Fitting a minibinder to a fructose-specific permease

A surface that mixes nonpolar patches with charged groups poses two problems at once: a binder has to cover the patches closely, and it has to offer partners to the polar groups it cuts off from water. This site on a fructose-specific permease from Actinomycetota is such a surface, with methionines, leucines and alanines lying among arginines, histidines and glutamates.

The target, possibly a single domain of the protein: MSTELITTELVDLDLADDDRRAAVRSLAERLVTAGRVTDLDRFLTDVEARESQMPTGLEGGIGIPHCRSAAVTTPTLAFGRSTGGIDFGAEDGPAKLIFLIAAPEGGGSDHMTVLAALARRLVRAEFKQTLLEATDPAQVAEYVREEVTP

The starting minibinder: FRRDLRRWIRRAEEGDLDALAFLFVLLGRHASDREVSEMVLETFEEYGKEVLPELYEDAEEIVERAERQ

Predicted structure:
């Protein structure tokens, strides 16, 4: 069985957090439970270090926190949706769709491959609208996995 | 929005190639603005053509489609 980029357990369609660090922690805890992150505090430190270099909020309600970390076992994506939005630093407002990308250290360009594949889908309005309207985490995981897996 | 555009371009110039993915998403929303599309394509040609050739080809296609409208 190959390790999937995203699974049902890595989807949160109703993030309760209203703060970026809290939202990233909520998604990272799912990564820990799924065995994708072995050291939560180290992973969070690595994500925050990357975010502090340049906030990852994008116009259109998108946040893409990401990092390479020794705490990551395999390339993984966790998805969160927030109805109220969470400030990821974009000029036009808070993010409602959050894509947390975790990549191992020494994996070469694994995180870039995922990030580029995600970017190619994010330019399609139907991709974002499908995720905004979705109600079933299992269907979301399947959709994102099919669309973003290289 | 041009503040964010310029900041991502600067990140790419400084060697942060993740910035190219972010610029691609911004291009998708603003491709009909000739100044934006020129700035993004120039950045891809300078820093992304060899590293992310498929993303660069997609960016060119987005701009070409917007110019036809």
């Amino acid at each position: 069985m190959s390790t999937e980029l995203i699974t049902t357990e890595l989807v949160d369609l109703d993030l309760a957090d209203d703060d970026r660090r809290a939202a990233v922690r909520s998604l990272a805890e799912r990564l820990v439970t799924a065995g994708r992150v072995t050291d939560l505090d180290r992973f969070l430190t690595d994500v925050e270090a990357r975010e502090s270099q340049m906030p990852t909020g994008l116009e259109g309600g998108i946040g893409i926190p990401h990092c390479r970390s020794a705490a990551v076992t395999t390339p993984t994506l966790a998805f969160g949706r927030s109805t109220g939005g969470i400030d990821f630093g974009a000029e036009d407002g808070p993010a409602k769709l959050i894509f947390l990308i975790a990549a191992p250290e020494g994996g070469g360009s694994d995180h870039m491959t995922v990030l580029a594949a995600l970017a190619r889908r994010l330019v399609r309005a139907e991709f974002k609208q499908t995720l905004l309207e979705a109600t079933d985490p299992a269907q979301v995981a399947e959709y994102v996995r099919e669309e973003v897996t290289p | 929005f041009r503040r964010d555009l310029r900041r991502w371009i600067r990140r790419a110039e400084e060697g942060d190639l993740d910035a190219l993915a972010f610029l691609f998403v911004l291009l998708g929303r603003h491709a009909s603005d000739r100044e934006v599309s020129e700035m993004v394509l120039e950045t891809f040609e300078e820093y992304g053509k060899e590293v992310l050739p498929e993303l660069y080809e997609d960016a060119e296609e987005i701009v070409e489609r917007a110019e036809r409208q």

All structures here were computed, and every verdict on binding came from a prediction about the interface, not from a measurement.

At the start, the binder's second helix lay across target Leu58, Leu115 and Ala119. Its first helix faced target Met54 and Glu91, and its fourth reached target Arg120. Each variant carried one mutation and was compared with the template, meaning the best design up to that point.

1. Binder Arg2 was mutated to Tyr, and the predicted effect was neutral. This first-helix arginine had only grazed target Glu91, and the tyrosine found no lasting partner. Binder Arg3 and Asp4 also gave up contacts with Glu91, at no evident cost. The starting design remained the template.

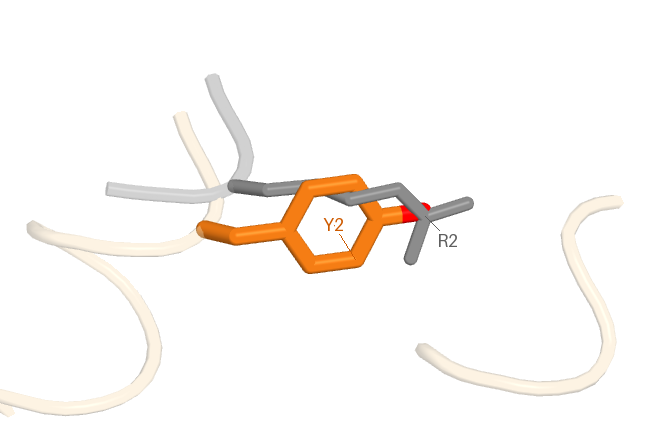
Arg2 to Tyr, with the old side chain gray and the new one orange; target residues, blue in close-ups, are too distant to appear here. Throughout, dashed lines are the polar contacts of just the one model drawn; the text follows the consensus of the predictions, so the two can differ.

2. Changing binder Arg7 to Val had a positive predicted effect. In the first helix, arginine had rested against target Met54, whereas valine touched both Met54 and Pro55. Binder Asp4 and Trp8 also reached Pro55, the latter with a hydrogen bond to its backbone, while Arg3 lost its salt bridge to target Glu91. A compact nonpolar side chain may have let the helix settle against this loop. The variant became the template.

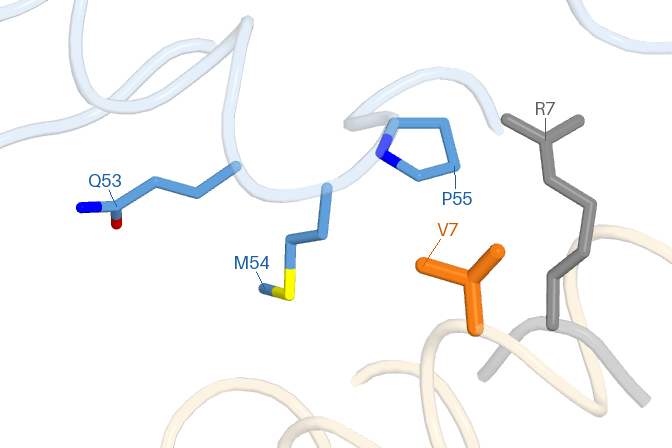
Arg7 to Val, beside target Gln53, Met54 and Pro55.

3. For binder Ala21 to Val, in the second helix, the predicted effect was positive. Alanine had touched target Leu115, and valine extended that contact to Ala116. Binder Leu17 also met target Met112, although Val7 lost its contacts with the target loop. The two added methyl groups probably filled space against the nonpolar face of the target helix. Val21 was carried forward with Val7.

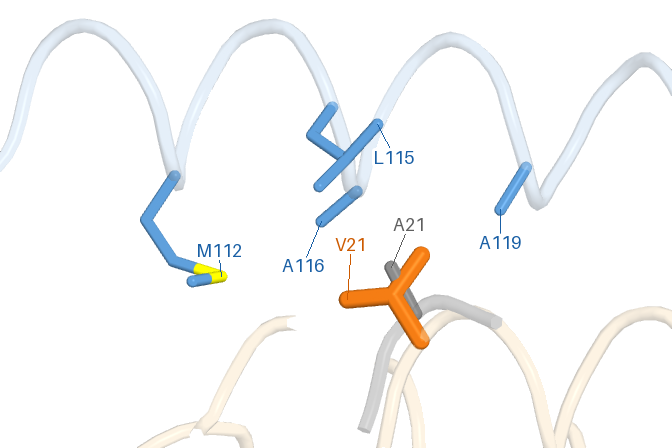
Ala21 to Val, facing target Met112, Leu115, Ala116 and Ala119.

4. Binder Asp18 to Ile gave a strongly negative predicted effect. From the second helix, aspartate had formed a salt bridge with target Arg50 and hydrogen bonds with His66 and His111. Isoleucine lay against target His66 and Met112 but could make none of those bonds. Setting hydrocarbon against polar groups deprived of their partner was the likely penalty, and Asp18 stayed.

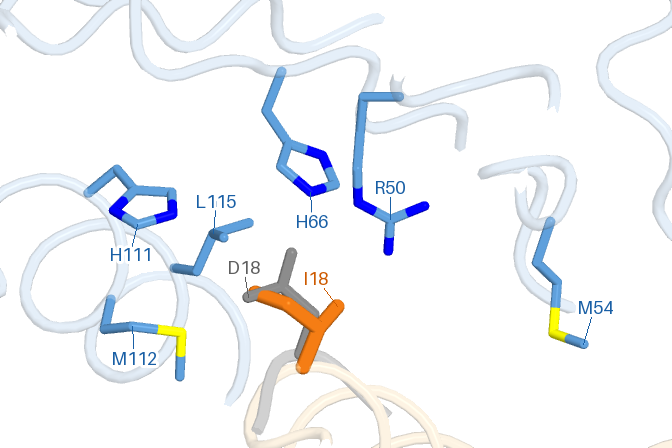
Asp18 to Ile, among target Arg50, His66, His111 and Met112.

5. When binder Asp4 was changed to Glu, the predicted effect was strongly negative. The first-helix aspartate already sat near the like charge of target Glu91. Longer by one methylene, glutamate pressed against Glu91 and also approached target Glu59. Added repulsion between carboxylates was a plausible cause, and the mutation was dropped.

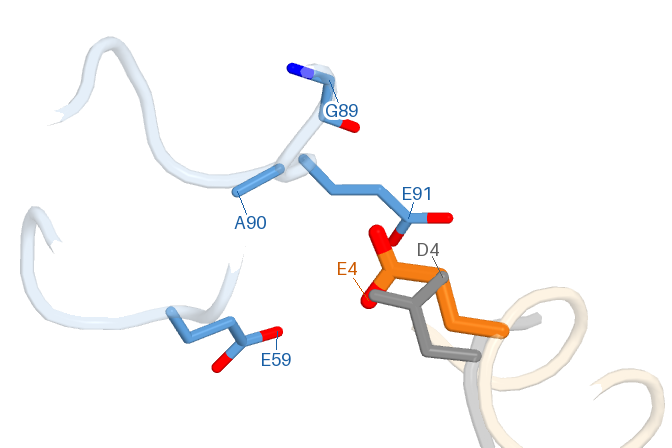
Asp4 to Glu, near target Glu59, Gly89, Ala90 and Glu91.

6. The predicted effect of binder Asp18 to Arg was negative by a wide margin. Arginine made a hydrogen bond to target Gln53, but it lost those to the histidines and put a positive charge beside target Arg50. As with isoleucine, this polar cluster was left without an oxygen to accept its hydrogen bonds, and repulsion probably compounded the loss. The template kept its aspartate.

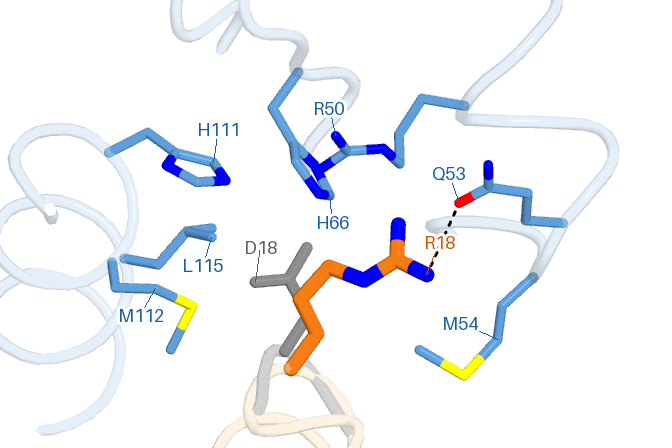
Asp18 to Arg, with target Arg50, Gln53, His66 and His111.

7. At the binder's amino terminus, Phe1 to Pro had a positive predicted effect. Phenylalanine had bonded to target Glu91 through its backbone, while proline only brushed Glu59 and Glu91. Binder Asp4 now lay against Glu91 and made a backbone hydrogen bond to it, despite coming nearer target Glu59. Proline's constrained ring may have helped arrange the start of the helix. Pro1 joined the two valines in the template.

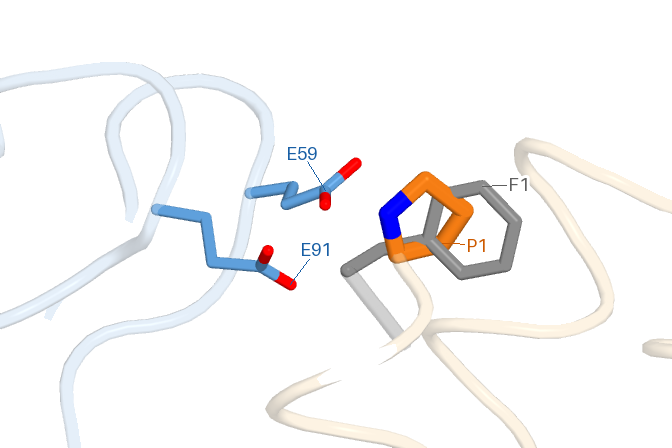
Phe1 to Pro, next to target Glu59 and Glu91.

8. Lengthening binder Asp16 to Glu was neutral in its predicted effect. This loop residue went from a salt bridge with target Arg50 to a glancing contact, and binder Asp18 lost its hydrogen bond to target His111. Either those bonds mattered little individually, or new packing, such as binder Leu17 against target Met112, made up for them. The template was unchanged.

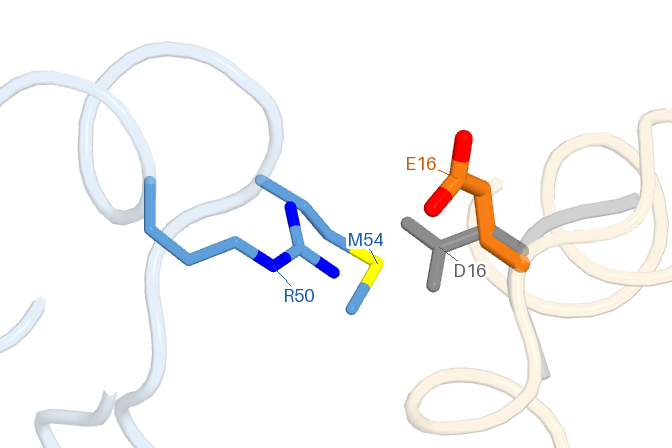
Asp16 to Glu, beside target Arg50 and Met54.

9. Binder Val21 to Thr had a negligible predicted effect. Threonine has nearly the same branched shape as valine, with a hydroxyl replacing one methyl, and it kept the contacts with target Leu115 and Ala116. Together with the gain over alanine, this suggested that filling the space mattered more than being wholly nonpolar. Valine was retained.

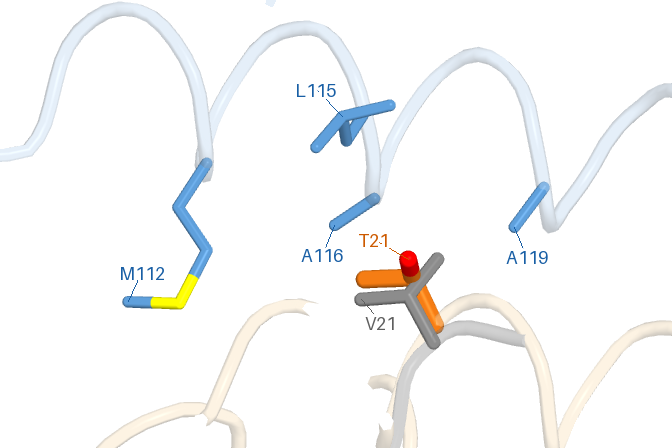
Val21 to Thr, facing target Met112, Leu115, Ala116 and Ala119.

10. With binder Asp18 mutated to Glu, the predicted effect was neutral. The carboxylate still paired with target Arg50, His66 and His111, and the longer chain added packing against His66 and Met112. Binder Asp16 lost its salt bridge to Arg50, as it had in the isoleucine and arginine variants, so that loss alone was unlikely to explain their decline. Glutamate was not adopted.

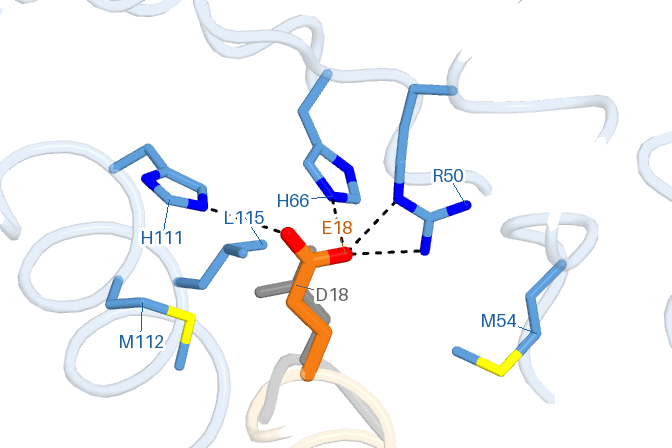
Asp18 to Glu, among target Arg50, His66, His111 and Met112.

11. Reversing a charge in the binder's third helix, Glu46 to Arg, produced no appreciable predicted effect. Neither side chain held a contact with the target, so the charge presumably lay too far from the interface to matter. The template kept Glu46.

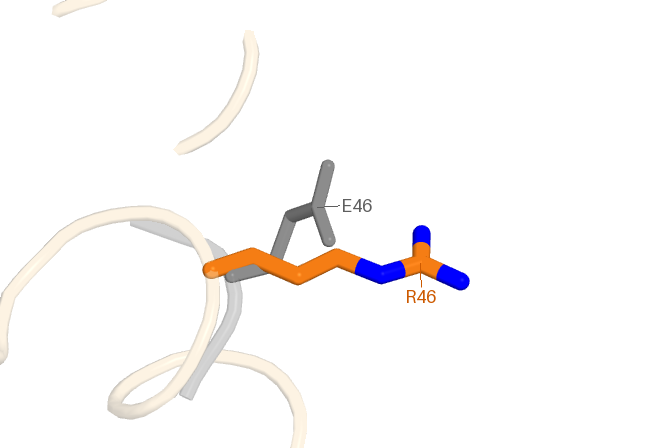
Glu46 to Arg, with no target residue near enough to be shown.

12. Binder Trp8 to Tyr, in the first helix, was predicted to have a neutral effect. The smaller ring still covered target Met54 and Leu58, and the tyrosine added a hydrogen bond to the backbone of Gly57. Binder Arg3, Asp4 and Arg11 gained hydrogen bonds too. Such bonds replace ones made with water, which may be why they brought no net benefit. Trp8 stayed.

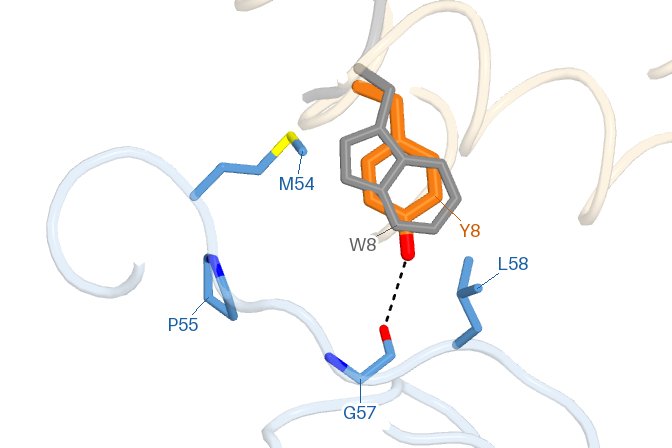
Trp8 to Tyr, against target Met54, Pro55, Gly57 and Leu58.

13. The predicted effect of binder Phe22 to Tyr was likewise neutral. Both rings reached from the second helix to target Met54, Thr56 and Leu58, but tyrosine exchanged contact with Leu115 for Ile64 and His66. The site appeared to accommodate the hydroxyl without rewarding it, and phenylalanine remained.

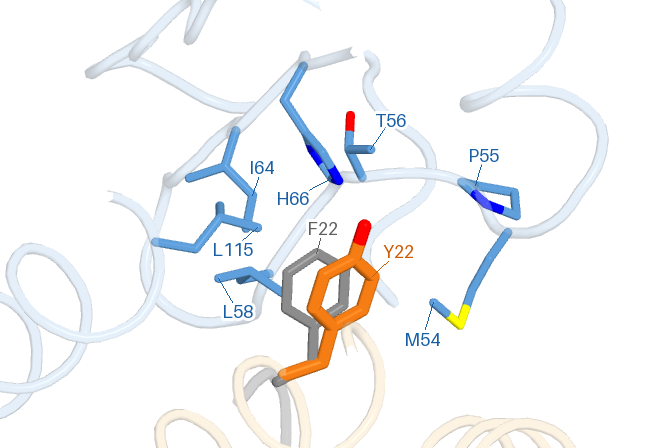
Phe22 to Tyr, amid target Met54, Thr56, Leu58, Ile64, His66 and Leu115.

14. Mutating binder Gly28 to Leu had a large negative predicted effect. Glycine, late in the second helix, had just reached target Val123; leucine only skimmed Ala119, and the whole binder shifted. New packing appeared along the target helix, but binder Arg3 lost its hold on target Gly89 and Glu91. The original pose probably had no room for so bulky a side chain, and the mutation was discarded.

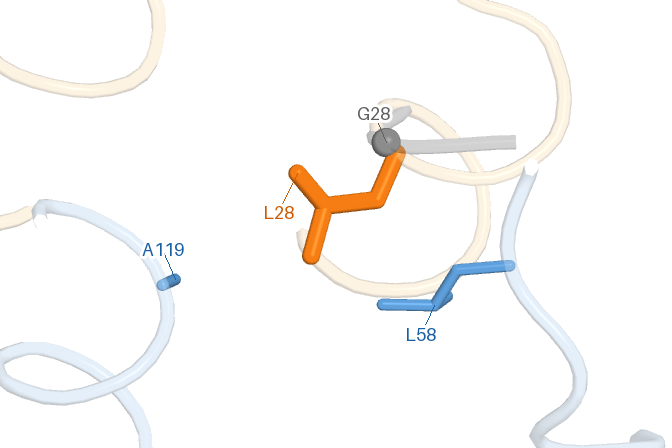
Gly28 to Leu near target Leu58 and Ala119, with the old binder overlaid on the new pose.

15. Shortening binder Asp18 to Ser had essentially no predicted effect. Serine gave up the salt bridge and the bond to target His111, yet it formed hydrogen bonds with Arg50 and His66. Aspartate, glutamate and serine all offered an oxygen to those two residues, whereas isoleucine and arginine did not. Hydrogen bonding therefore seemed more important here than a full negative charge. The template did not change.

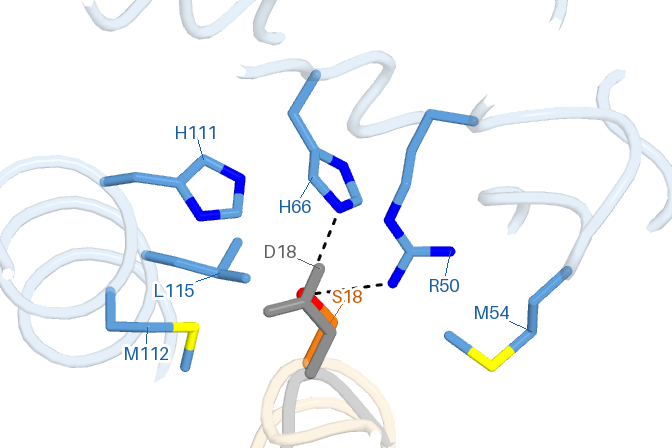
Asp18 to Ser, with target Arg50, His66 and His111.

16. For binder Leu17 to Phe, the predicted effect was neutral. At the start of the second helix, both side chains made only marginal contact with target Met112, so the larger ring apparently found little more to cover. Binder Phe22 slipped away from target Leu115 without obvious penalty. Leu17 was kept.

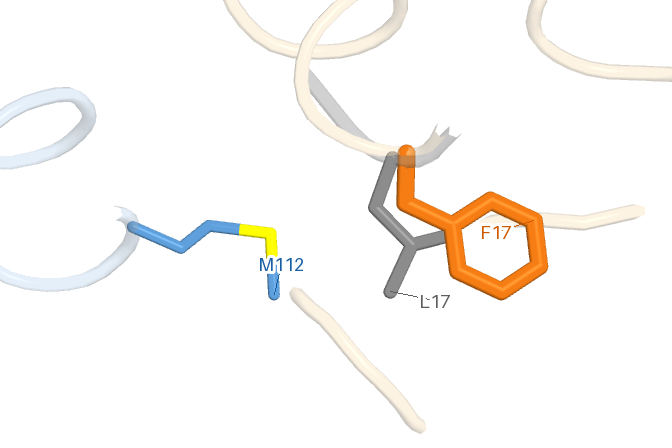
Leu17 to Phe, beside target Met112.

17. Binder Pro1 to Tyr had a negative predicted effect. Tyrosine restored the backbone hydrogen bond to target Glu91 that phenylalanine had made, but binder Arg3 lost its contacts with target Gly89 and Glu91. Both aromatic residues thus fared worse than proline, suggesting that the placement of the following residues outweighed this bond. Proline stayed in the template.

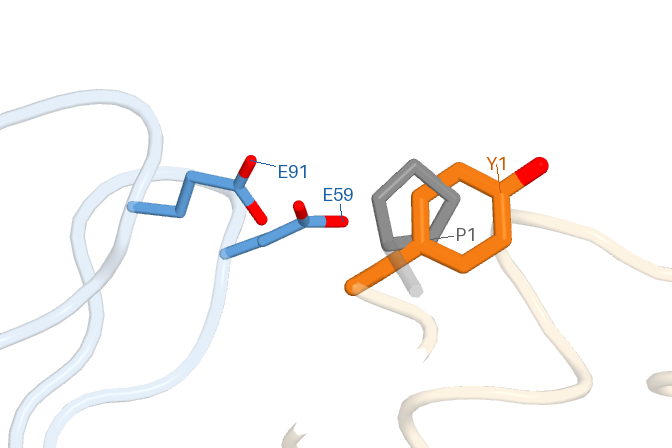
Pro1 to Tyr, next to target Glu59 and Glu91.

18. In the binder's fourth helix, Leu55 to Met gave a neutral predicted effect. Methionine kept leucine's contact with target Arg120 and also reached Ala116. The cost of ordering a more flexible side chain may have offset the extra packing, and the mutation was not carried forward.

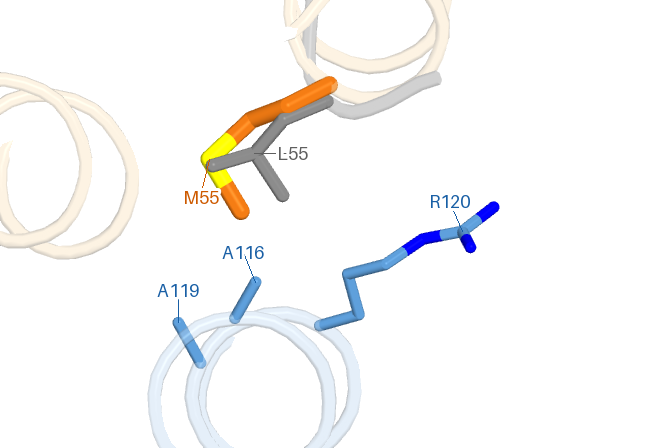
Leu55 to Met, facing target Ala116, Ala119 and Arg120.

The best design overall was variant 7, which combined Phe1 to Pro, Arg7 to Val and Ala21 to Val. Relative to the start, the predicted effect was strongly positive, and the interface was modelled with confidence.

Its sequence: PRRDLRVWIRRAEEGDLDALVFLFVLLGRHASDREVSEMVLETFEEYGKEVLPELYEDAEEIVERAERQ

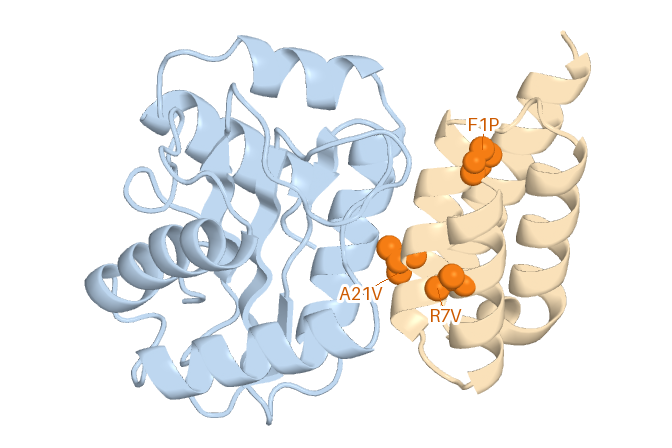
The final complex, with the target pale blue, the binder pale orange and the side chains that differ from the start as orange spheres.

For this target, the predictions favored a nonpolar core built on the binder's second helix. Aromatic rings at binder position 22 and at first-helix position 8 covered target Met54 and Leu58, and a small branched residue at 21 fitted against target Leu115 and Ala116. Binder Phe24 and Val25 extended the core, while Arg29 paired with target Glu59 and Asp92, and binder Glu54 and Asp58 with target Arg120. These last residues were never varied, so their preferences remained untested.

Around that core, the predictions favored aspartate, glutamate or serine at binder position 18 to engage target Arg50 and His66, valine over arginine at 7, and proline over an aromatic residue at 1. They argued against a nonpolar or positive side chain at 18, a longer acid at 4 near the target's glutamates, and bulk at 28.